Interviewer: The target is a DUF3572 domain-containing protein from Alphaproteobacteria, possibly just one domain of it: MAIAALGHLAARPDLLERLFSLSGMAPGDLAAGAGDPDTLGAILDFVLADEPVLLAFCEDAGLSPETVMRARARLPGAPVWE

The starting design is an 83-residue minibinder: SAAAAASAGETPAERRARRERIHAQEIAIVEFILNLKRRYGDVLTEEDIREMLPALRKLERSDSPEVRRRAREARREVEKLLQ

The two are predicted to dock like this:
């Protein structure tokens, strides 16, 4: 899920810039945080916090907003792919 | 337009700096994917790997030659997981 979200943001440089600005991460923090539930959660929280972003992502990925919310809820410290 | 207004206060130097930040952010996504493979390759699902390839293919279309090269190399490495 978070990988798909990052892929969506890669096509949207203005949104990508906003992710880093709002999260306070430097680019190295994102890369270092691969598999870290806090980093994965921050990515999904960014998408979930902005309805136009969420709906565009869901349309692009063929997902429902509920599926994205479930993916976020599954990050209580477990790896994102579980 | 809103796009014209957004760039009206930007100097050429500021625009270049913004592009450099975006390219660094794009590299971070490539590195994120590679770090997942390196650290968690034993537990990645097929779905995780299938999400990596489209993301890397989008980055292979970056305005930056360096991002394009890094994304292609990363895509080739990820494809080895499917063999």
């Amino acid at each position: 899920m978070a990988i798909a979200a990052l892929g969506h943001l890669a096509a949207r440089p203005d949104l990508l810039e906003r992710l880093f600005s709002l999260s306070g991460m430097a680019p190295g923090d994102l890369a270092a945080g691969a598999g870290d539930p806090d980093t994965l959660g921050a990515i999904l929280d960014f998408v979930l916090a902005d309805e136009p972003v969420l709906l565009a992502f869901c349309e692009d990925a063929g997902l429902s907003p509920e599926t994205v919310m479930r993916a976020r809820a599954r990050l209580p410290g477990a790896p994102v792919w579980e | 337009s809103a796009a014209a207004a957004a760039s009206a206060g930007e100097t050429p130097a500021e625009r270049r700096a913004r592009r450099e930040r975006i390219h660094a952010q794009e590299i971070a996504i490539v590195e994120f994917i590679l770090n997942l493979k390196r650290r968690y390759g034993d537990v990645l699902t097929e779905e995780d790997i299938r999400e990596m390839l489209p993301a890397l293919r989008k980055l292979e279309r970056s305005d930056s030659p360096e991002v394009r090269r890094r994304a292609r190399e990363a895509r080739r490495e990820v494809e080895k997981l499917l063999q």

How does it sit on the target?

Designer: All the structures and outcomes here come from a prediction model, so real binding may differ. The binder's helix 2 lies along a largely nonpolar surface, with I29 against target L6, A10 and L16, and F32 among target L6, L30, A34, L40 and I43. Toward one end, Q25 rests on target L16, E17 and F20, while R18 and R21 form salt bridges with target E17. Toward the other, N35 and R39 hydrogen bond to the target's backbone. From helix 3, E51 reaches the backbone of target M1, and K58 pairs with target D60.

Interviewer: What comes of I22V+E26Q+K58R?

Designer: The variant is a better predicted binder and becomes the parent, the design that further swaps build on. V22 still touches target P13, and Q26 remains marginal. R58 keeps the salt bridge with target D60 and adds a hydrogen bond to the backbone of target G7, while R18 gains a salt bridge with target D14. Arginine's branched, charged tip may help by serving two partners at once, though no swap is isolated here.

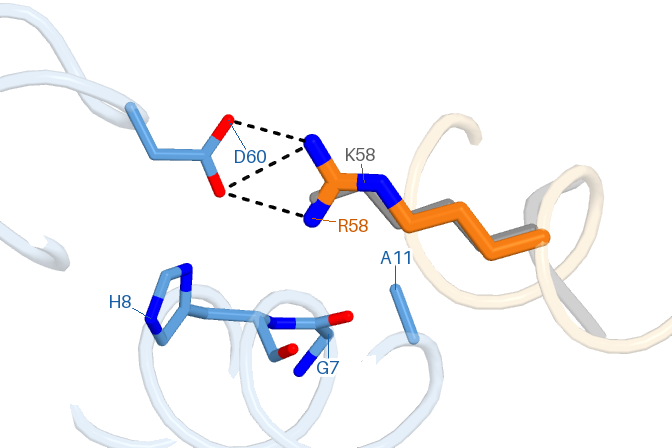
K58R beside target G7, H8, A11 and D60, with the old side chain gray, the new one orange and target residues blue. The close-ups each come from a single predicted structure, whose polar contacts are dashed; only those that persist from model to model count as bonds in the text.

Interviewer: How about E31S+L36M+E51K?

Designer: That gives a much poorer predicted binder, so the parent stays. S31 only grazes target A31, as the glutamate does, and M36 keeps leucine's contacts with target I3 and A34. K51, however, loses the hydrogen bond to target M1 and most of the packing on target I3 and A4. Lysine cannot accept a hydrogen bond as glutamate can, which makes it the likeliest cause.

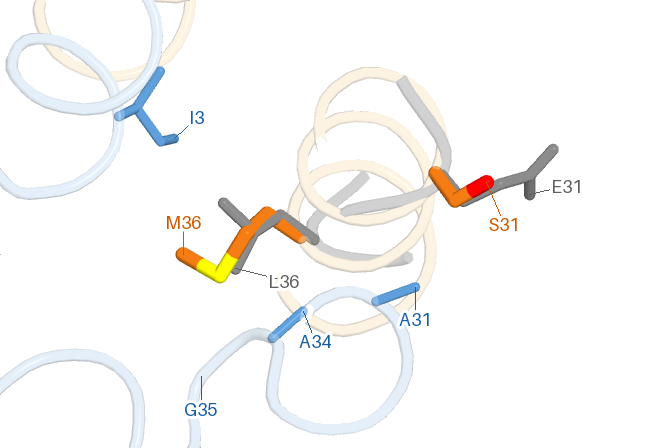
L36M and E31S with target I3, A31, A34 and G35.

Interviewer: And V22Y+F32P+A55E?

Designer: It is a far poorer predicted binder, with no reliable placement on the target, so I can only reason from the parent. Proline removes the F32 ring from its nonpolar pocket and tends to break helices. A55E also puts a charge near target I3 and G7. Either could matter, as could a bulky tyrosine beside target P13.

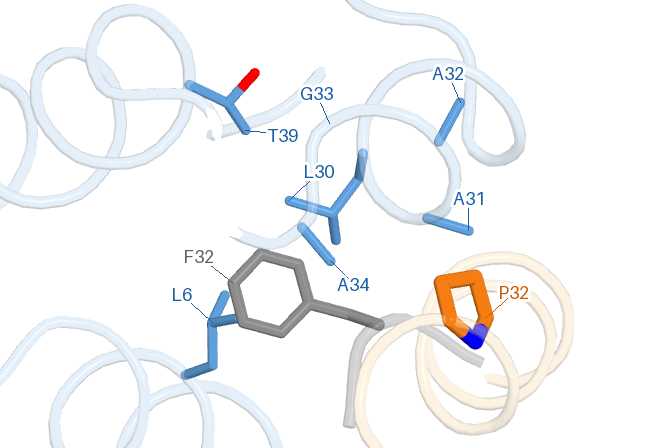
F32P laid onto the parent's pose, among target L6, L30, A34 and T39.

Interviewer: What does A28F+N35M+E51V do?

Designer: It makes a much poorer predicted binder, and its position is uncertain. In the parent, little A28 fits against target P27 and L30, where a ring may be too large. Methionine and valine side chains also cannot reproduce the hydrogen bonds from N35 to target A31 and from E51 to target M1.

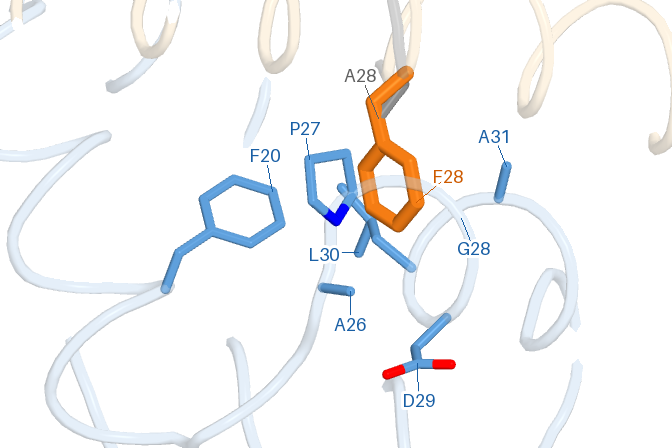
A28F superimposed on the parent's pose, near target F20, P27 and L30.

Interviewer: Where does A4V+A24R lead?

Designer: To a better predicted binder, and both swaps carry forward. The binder's position 4, in helix 1, has no lasting target contact with either residue. R24, in helix 2, just brushes target P27, as the alanine does. Elsewhere, R18 loses its salt bridge with target D14. The contacts don't explain this gain.

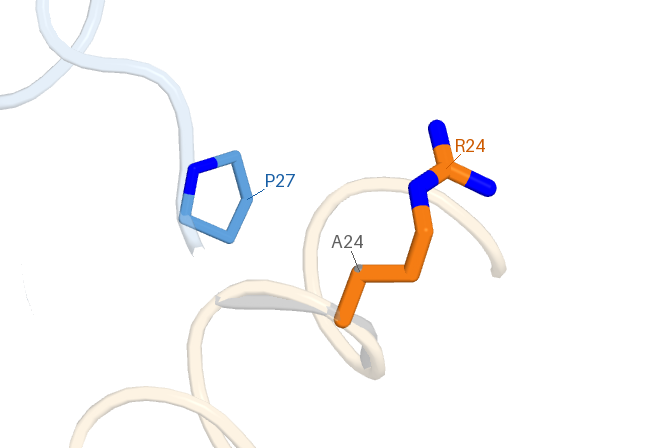
A24R next to target P27.

Interviewer: How does L36I+A55E+R58L compare?

Designer: It is a far poorer predicted binder than the new parent, and no dependable pose emerges. Leucine at 58 can supply neither the salt bridge with target D60 nor the hydrogen bond to target G7. Glutamate at 55 again brings charge toward target I3, and isoleucine changes the shape offered to target I3 and A34. Their effects can't be separated.

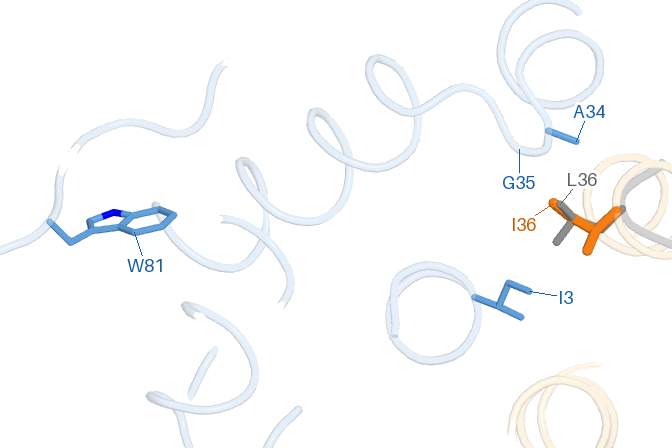
L36I with target I3, A34, G35 and W81.

Interviewer: What about Q25R+L36W+Y40I?

Designer: This one is a much poorer predicted binder. R25 still lies against target L16, E17 and F20, but R18 and V22 lose their contacts with target E17, including a salt bridge. The added arginine may compete for that acid. Farther along helix 2, W36 keeps target I3 but loses target A34, and I40 gives up tyrosine's contacts with target G35 and W81.

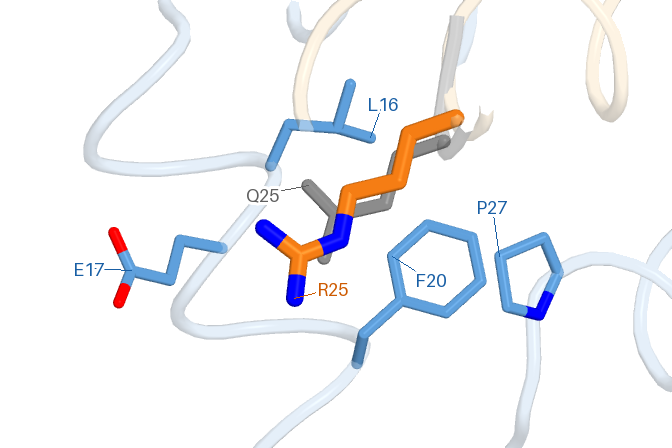
Q25R beside target L16, E17, F20 and P27.

Interviewer: Suppose the swaps are Q25F+E31M+E51M.

Designer: Then the variant is a far poorer predicted binder. F25 keeps target L16 and F20 but trades target E17 for A26 and P27, while M31 stays peripheral. M51 touches target A4 but loses target I3 and the hydrogen bond to target M1. The binder's V22, F32 and Y40 also shed contacts. Nonpolar bulk seems an inadequate substitute for these polar side chains.

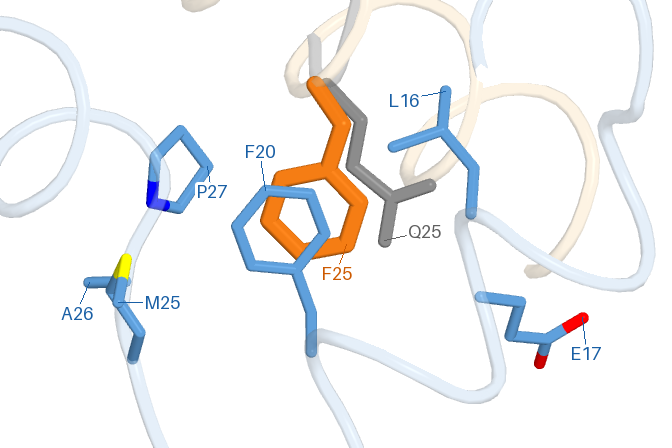
Q25F among target L16, E17, F20, A26 and P27.

Interviewer: What happens with L36M+E46L+P65A?

Designer: The result is a better predicted binder, which takes over as parent. M36 holds target I3 and A34 and now reaches target G35, although Y40 loses target W81. Positions 46 and 65, in helices 3 and 4, make no stable target contact before or after. Flexible methionine may suit this target loop, but it can't take sole credit. Its presence here does suggest that the setback with E31S+L36M+E51K comes from the other swaps.

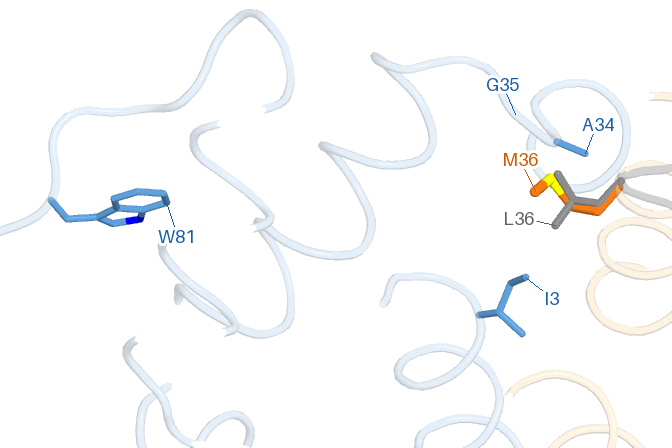
L36M alongside target I3, A34, G35 and W81.

Interviewer: And I29W+Y40K+R58Q?

Designer: A much poorer predicted binder, which the model cannot place with confidence. The parent's I29 nestles against target L6, A10 and L16, probably leaving too little room for tryptophan. Glutamine at 58 also removes the charge facing target D60, and lysine at 40 removes the ring resting on target G35.

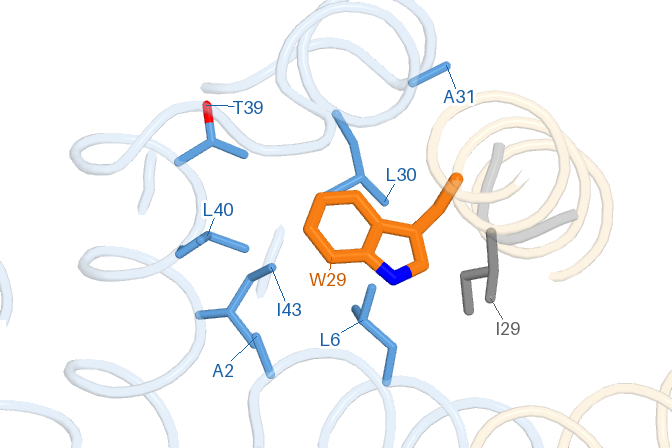
I29W laid onto the parent's pose, with target L6, L30, L40 and I43.

Interviewer: How does I27A+E47Q+P54D fare?

Designer: It is a better predicted binder, and all three swaps join the parent. None of these positions steadily touches the target, before or after. Elsewhere, Q26 gains a hydrogen bond to the backbone of target A10, while R58 loses its bond to target G7 and F32 loses target I43. Removing a proline from helix 3 might let the binder settle differently, but the contacts leave the cause open.

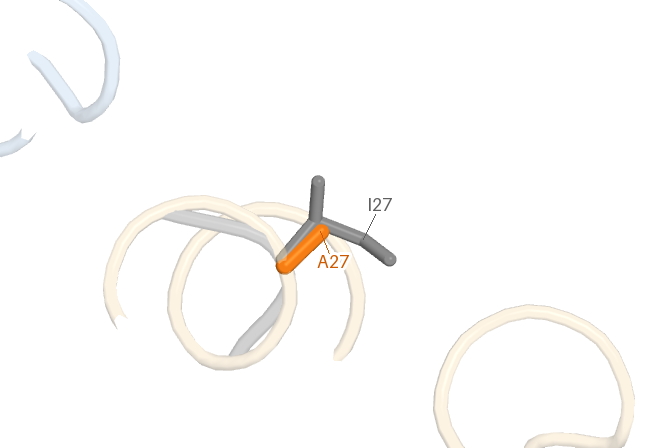
I27A, with no target residue near enough to be drawn.

Interviewer: What is the outcome for N35T+D48N+A55I?

Designer: Against that parent, it is a far poorer predicted binder. T35 touches target A34 instead of hydrogen bonding to target A31, and N48 stays at the fringe. I55 packs against target I3 and G7, which alanine hardly reaches, yet M36 loses target I3, and the bonds from Q26 to target A10 and E51 to target M1 disappear. Extra bulk at 55 may gain local contact by pushing other residues out of position.

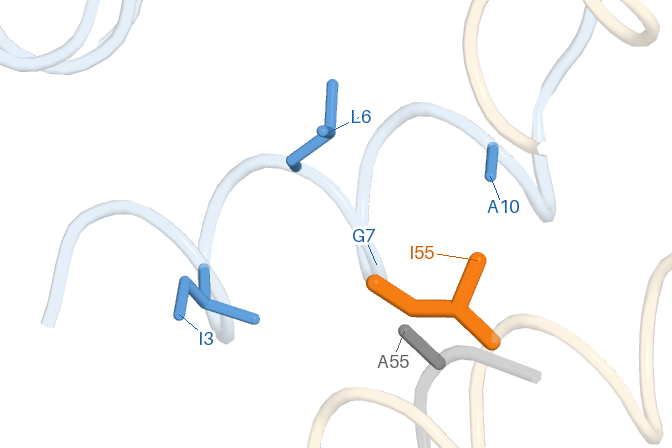
A55I facing target I3, L6, G7 and A10.

Interviewer: Take E31I+F32R+D48Q.

Designer: That is a much poorer predicted binder, lacking a trustworthy pose. The parent's F32 sits among target L6, L30, G33, A34 and L40, none of which offers arginine an opposite charge. Burying that charge looks more costly than changing E31, which rests on target A31, or the outlying D48.

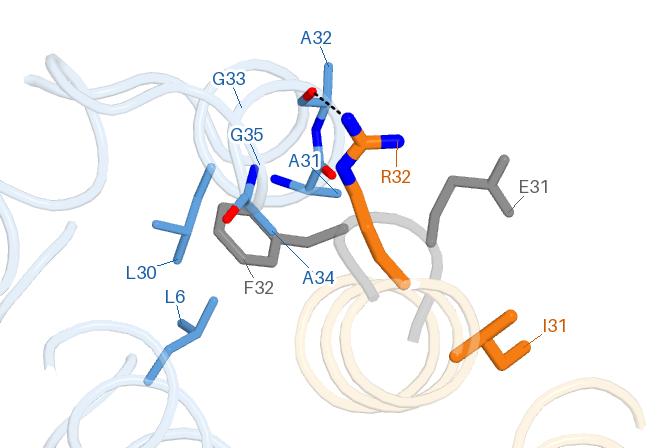
F32R and E31I near target L6, L30, A31 and A34.

Interviewer: What follows from V22M+Q25K+D48W?

Designer: A far poorer predicted binder, whose contacts are too uncertain to read. In the parent, V22 and Q25 both lie against target E17, so longer side chains and an added charge might upset that patch. Tryptophan at 48 could also crowd target I3.

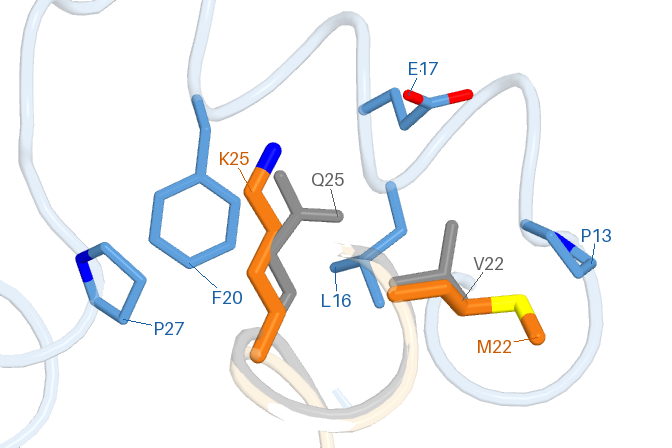
Q25K and V22M overlaid on the parent's pose, by target P13, L16, E17 and F20.

Interviewer: And F32E+M52F?

Designer: The pair yields a much poorer predicted binder with no settled placement. A negative charge appears no more welcome in the pocket around F32 than a positive one, presumably because both must shed water to enter. Replacing flexible M52 with a rigid ring against target I3 may contribute too.

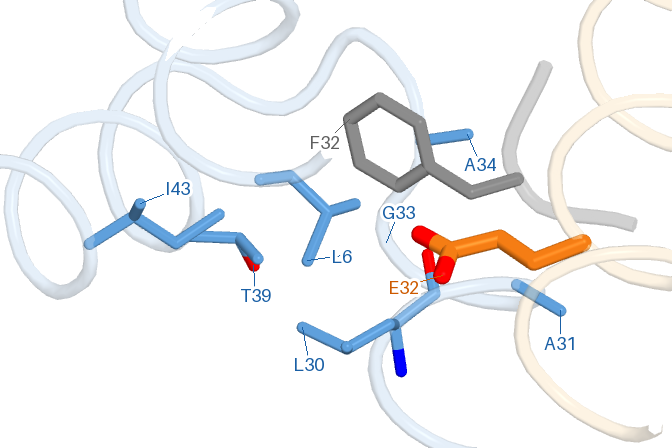
F32E among target L6, L30, A34 and I43.

Interviewer: How does S7Y+Q25A+Y40M turn out?

Designer: It is a poorer predicted binder, though not drastically so, and the parent stays. Position 7 remains off the interface. A25 retains target L16 and F20 but no longer reaches target E17. M40 still touches target G35, while M36 loses that contact and F32 regains target I43. The shorter reach at 25 is one plausible cause.

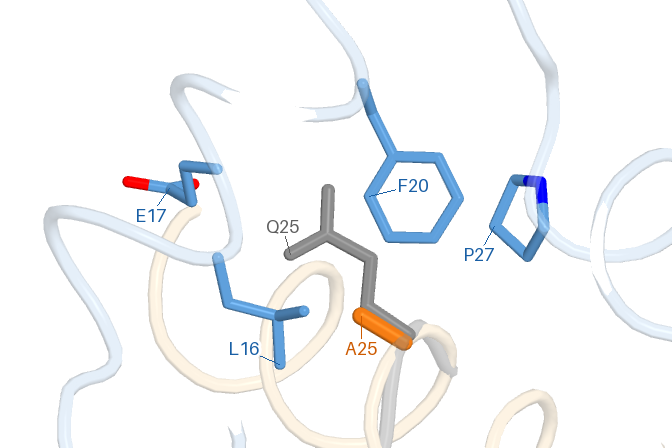
Q25A with target L16, E17, F20 and P27.

Interviewer: What about F32L+N35F+E51R?

Designer: This variant is a far poorer predicted binder, and its pose is unresolved. Leucine keeps position 32 nonpolar but fills less space. The other swaps replace the side chains that hydrogen bond to target A31 and M1, so this doesn't tell us whether leucine alone would be tolerated.

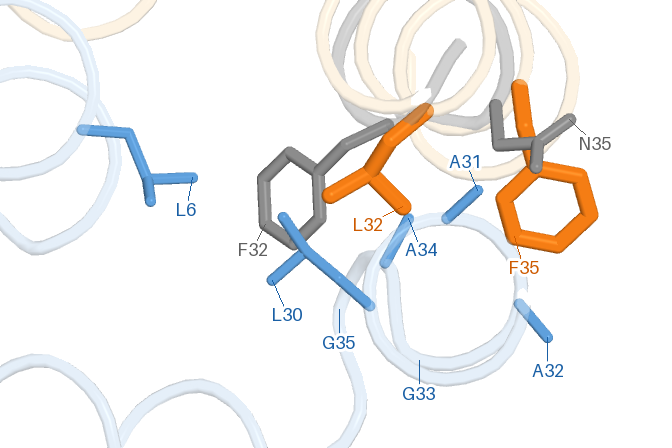
F32L and N35F set onto the parent's pose, beside target L6, L30, A31 and A34.

Interviewer: And I29R+N35V+E51M?

Designer: Those swaps make a much poorer predicted binder, without a convincing arrangement on the target. Arginine would bring charge to the nonpolar patch of target L6, A10 and L16. Valine and methionine would forfeit the same hydrogen bonds to target A31 and M1. Each could contribute.

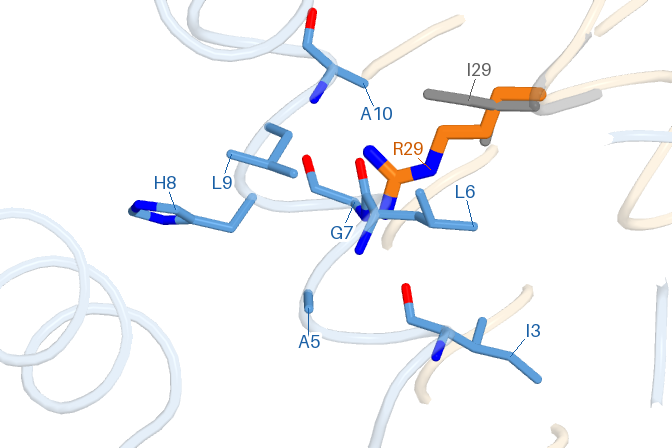
I29R laid onto the parent's pose, near target I3, L6, G7 and A10.

Interviewer: Which design comes out best overall?

Designer: The one that accumulates I22V+E26Q+K58R, A4V+A24R, L36M+E46L+P65A and I27A+E47Q+P54D. It is a far better predicted binder than the starting design, with a confidently modelled interface.

Its sequence is: SAAVAASAGETPAERRARRERVHRQQAAIVEFILNMKRRYGDVLTLQDIREMLDALRRLERSDSAEVRRRAREARREVEKLLQ

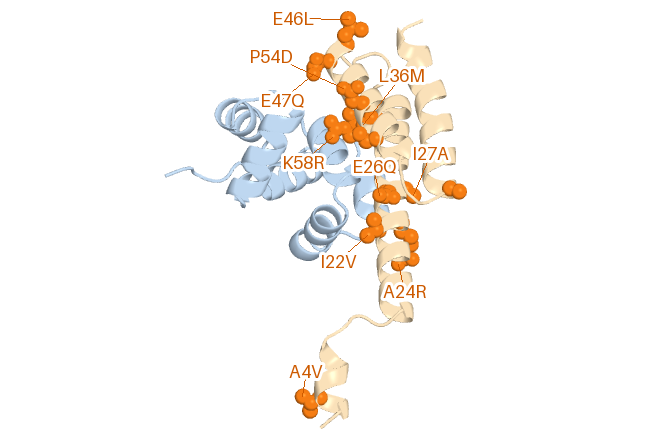
The whole final complex, with the target pale blue, the binder pale orange and side chains that differ from the start as orange spheres.

Interviewer: So what does this target want from a binder?

Designer: The predictions favor a nonpolar center on helix 2: a moderately sized I29 against target L6, A10 and L16, and an aromatic F32 among target L6, L30 and L40. Around it, M36 and M52 cover target I3, V22 meets target P13, and positions 28 and 55 stay small.

They also favor polar side chains that meet the target's exposed backbone, with Q26 at target A10, N35 at target A31, R39 at target A32 and A34, and E51 at target M1. Positive R21 and R58 answer target E17 and D60, while Q25 lies across target L16, E17 and F20, and Y40 rests on target G35.

Because the swaps come in groups, each preference is an inference. The gains come with conservative interface swaps and changes outside the main contacts. The things to avoid, by these predictions, are charge at 29 or 32, proline at 32, extra bulk at 28, 29 or 55, and giving up the polar side chains that fit at 25, 35, 51 and 58.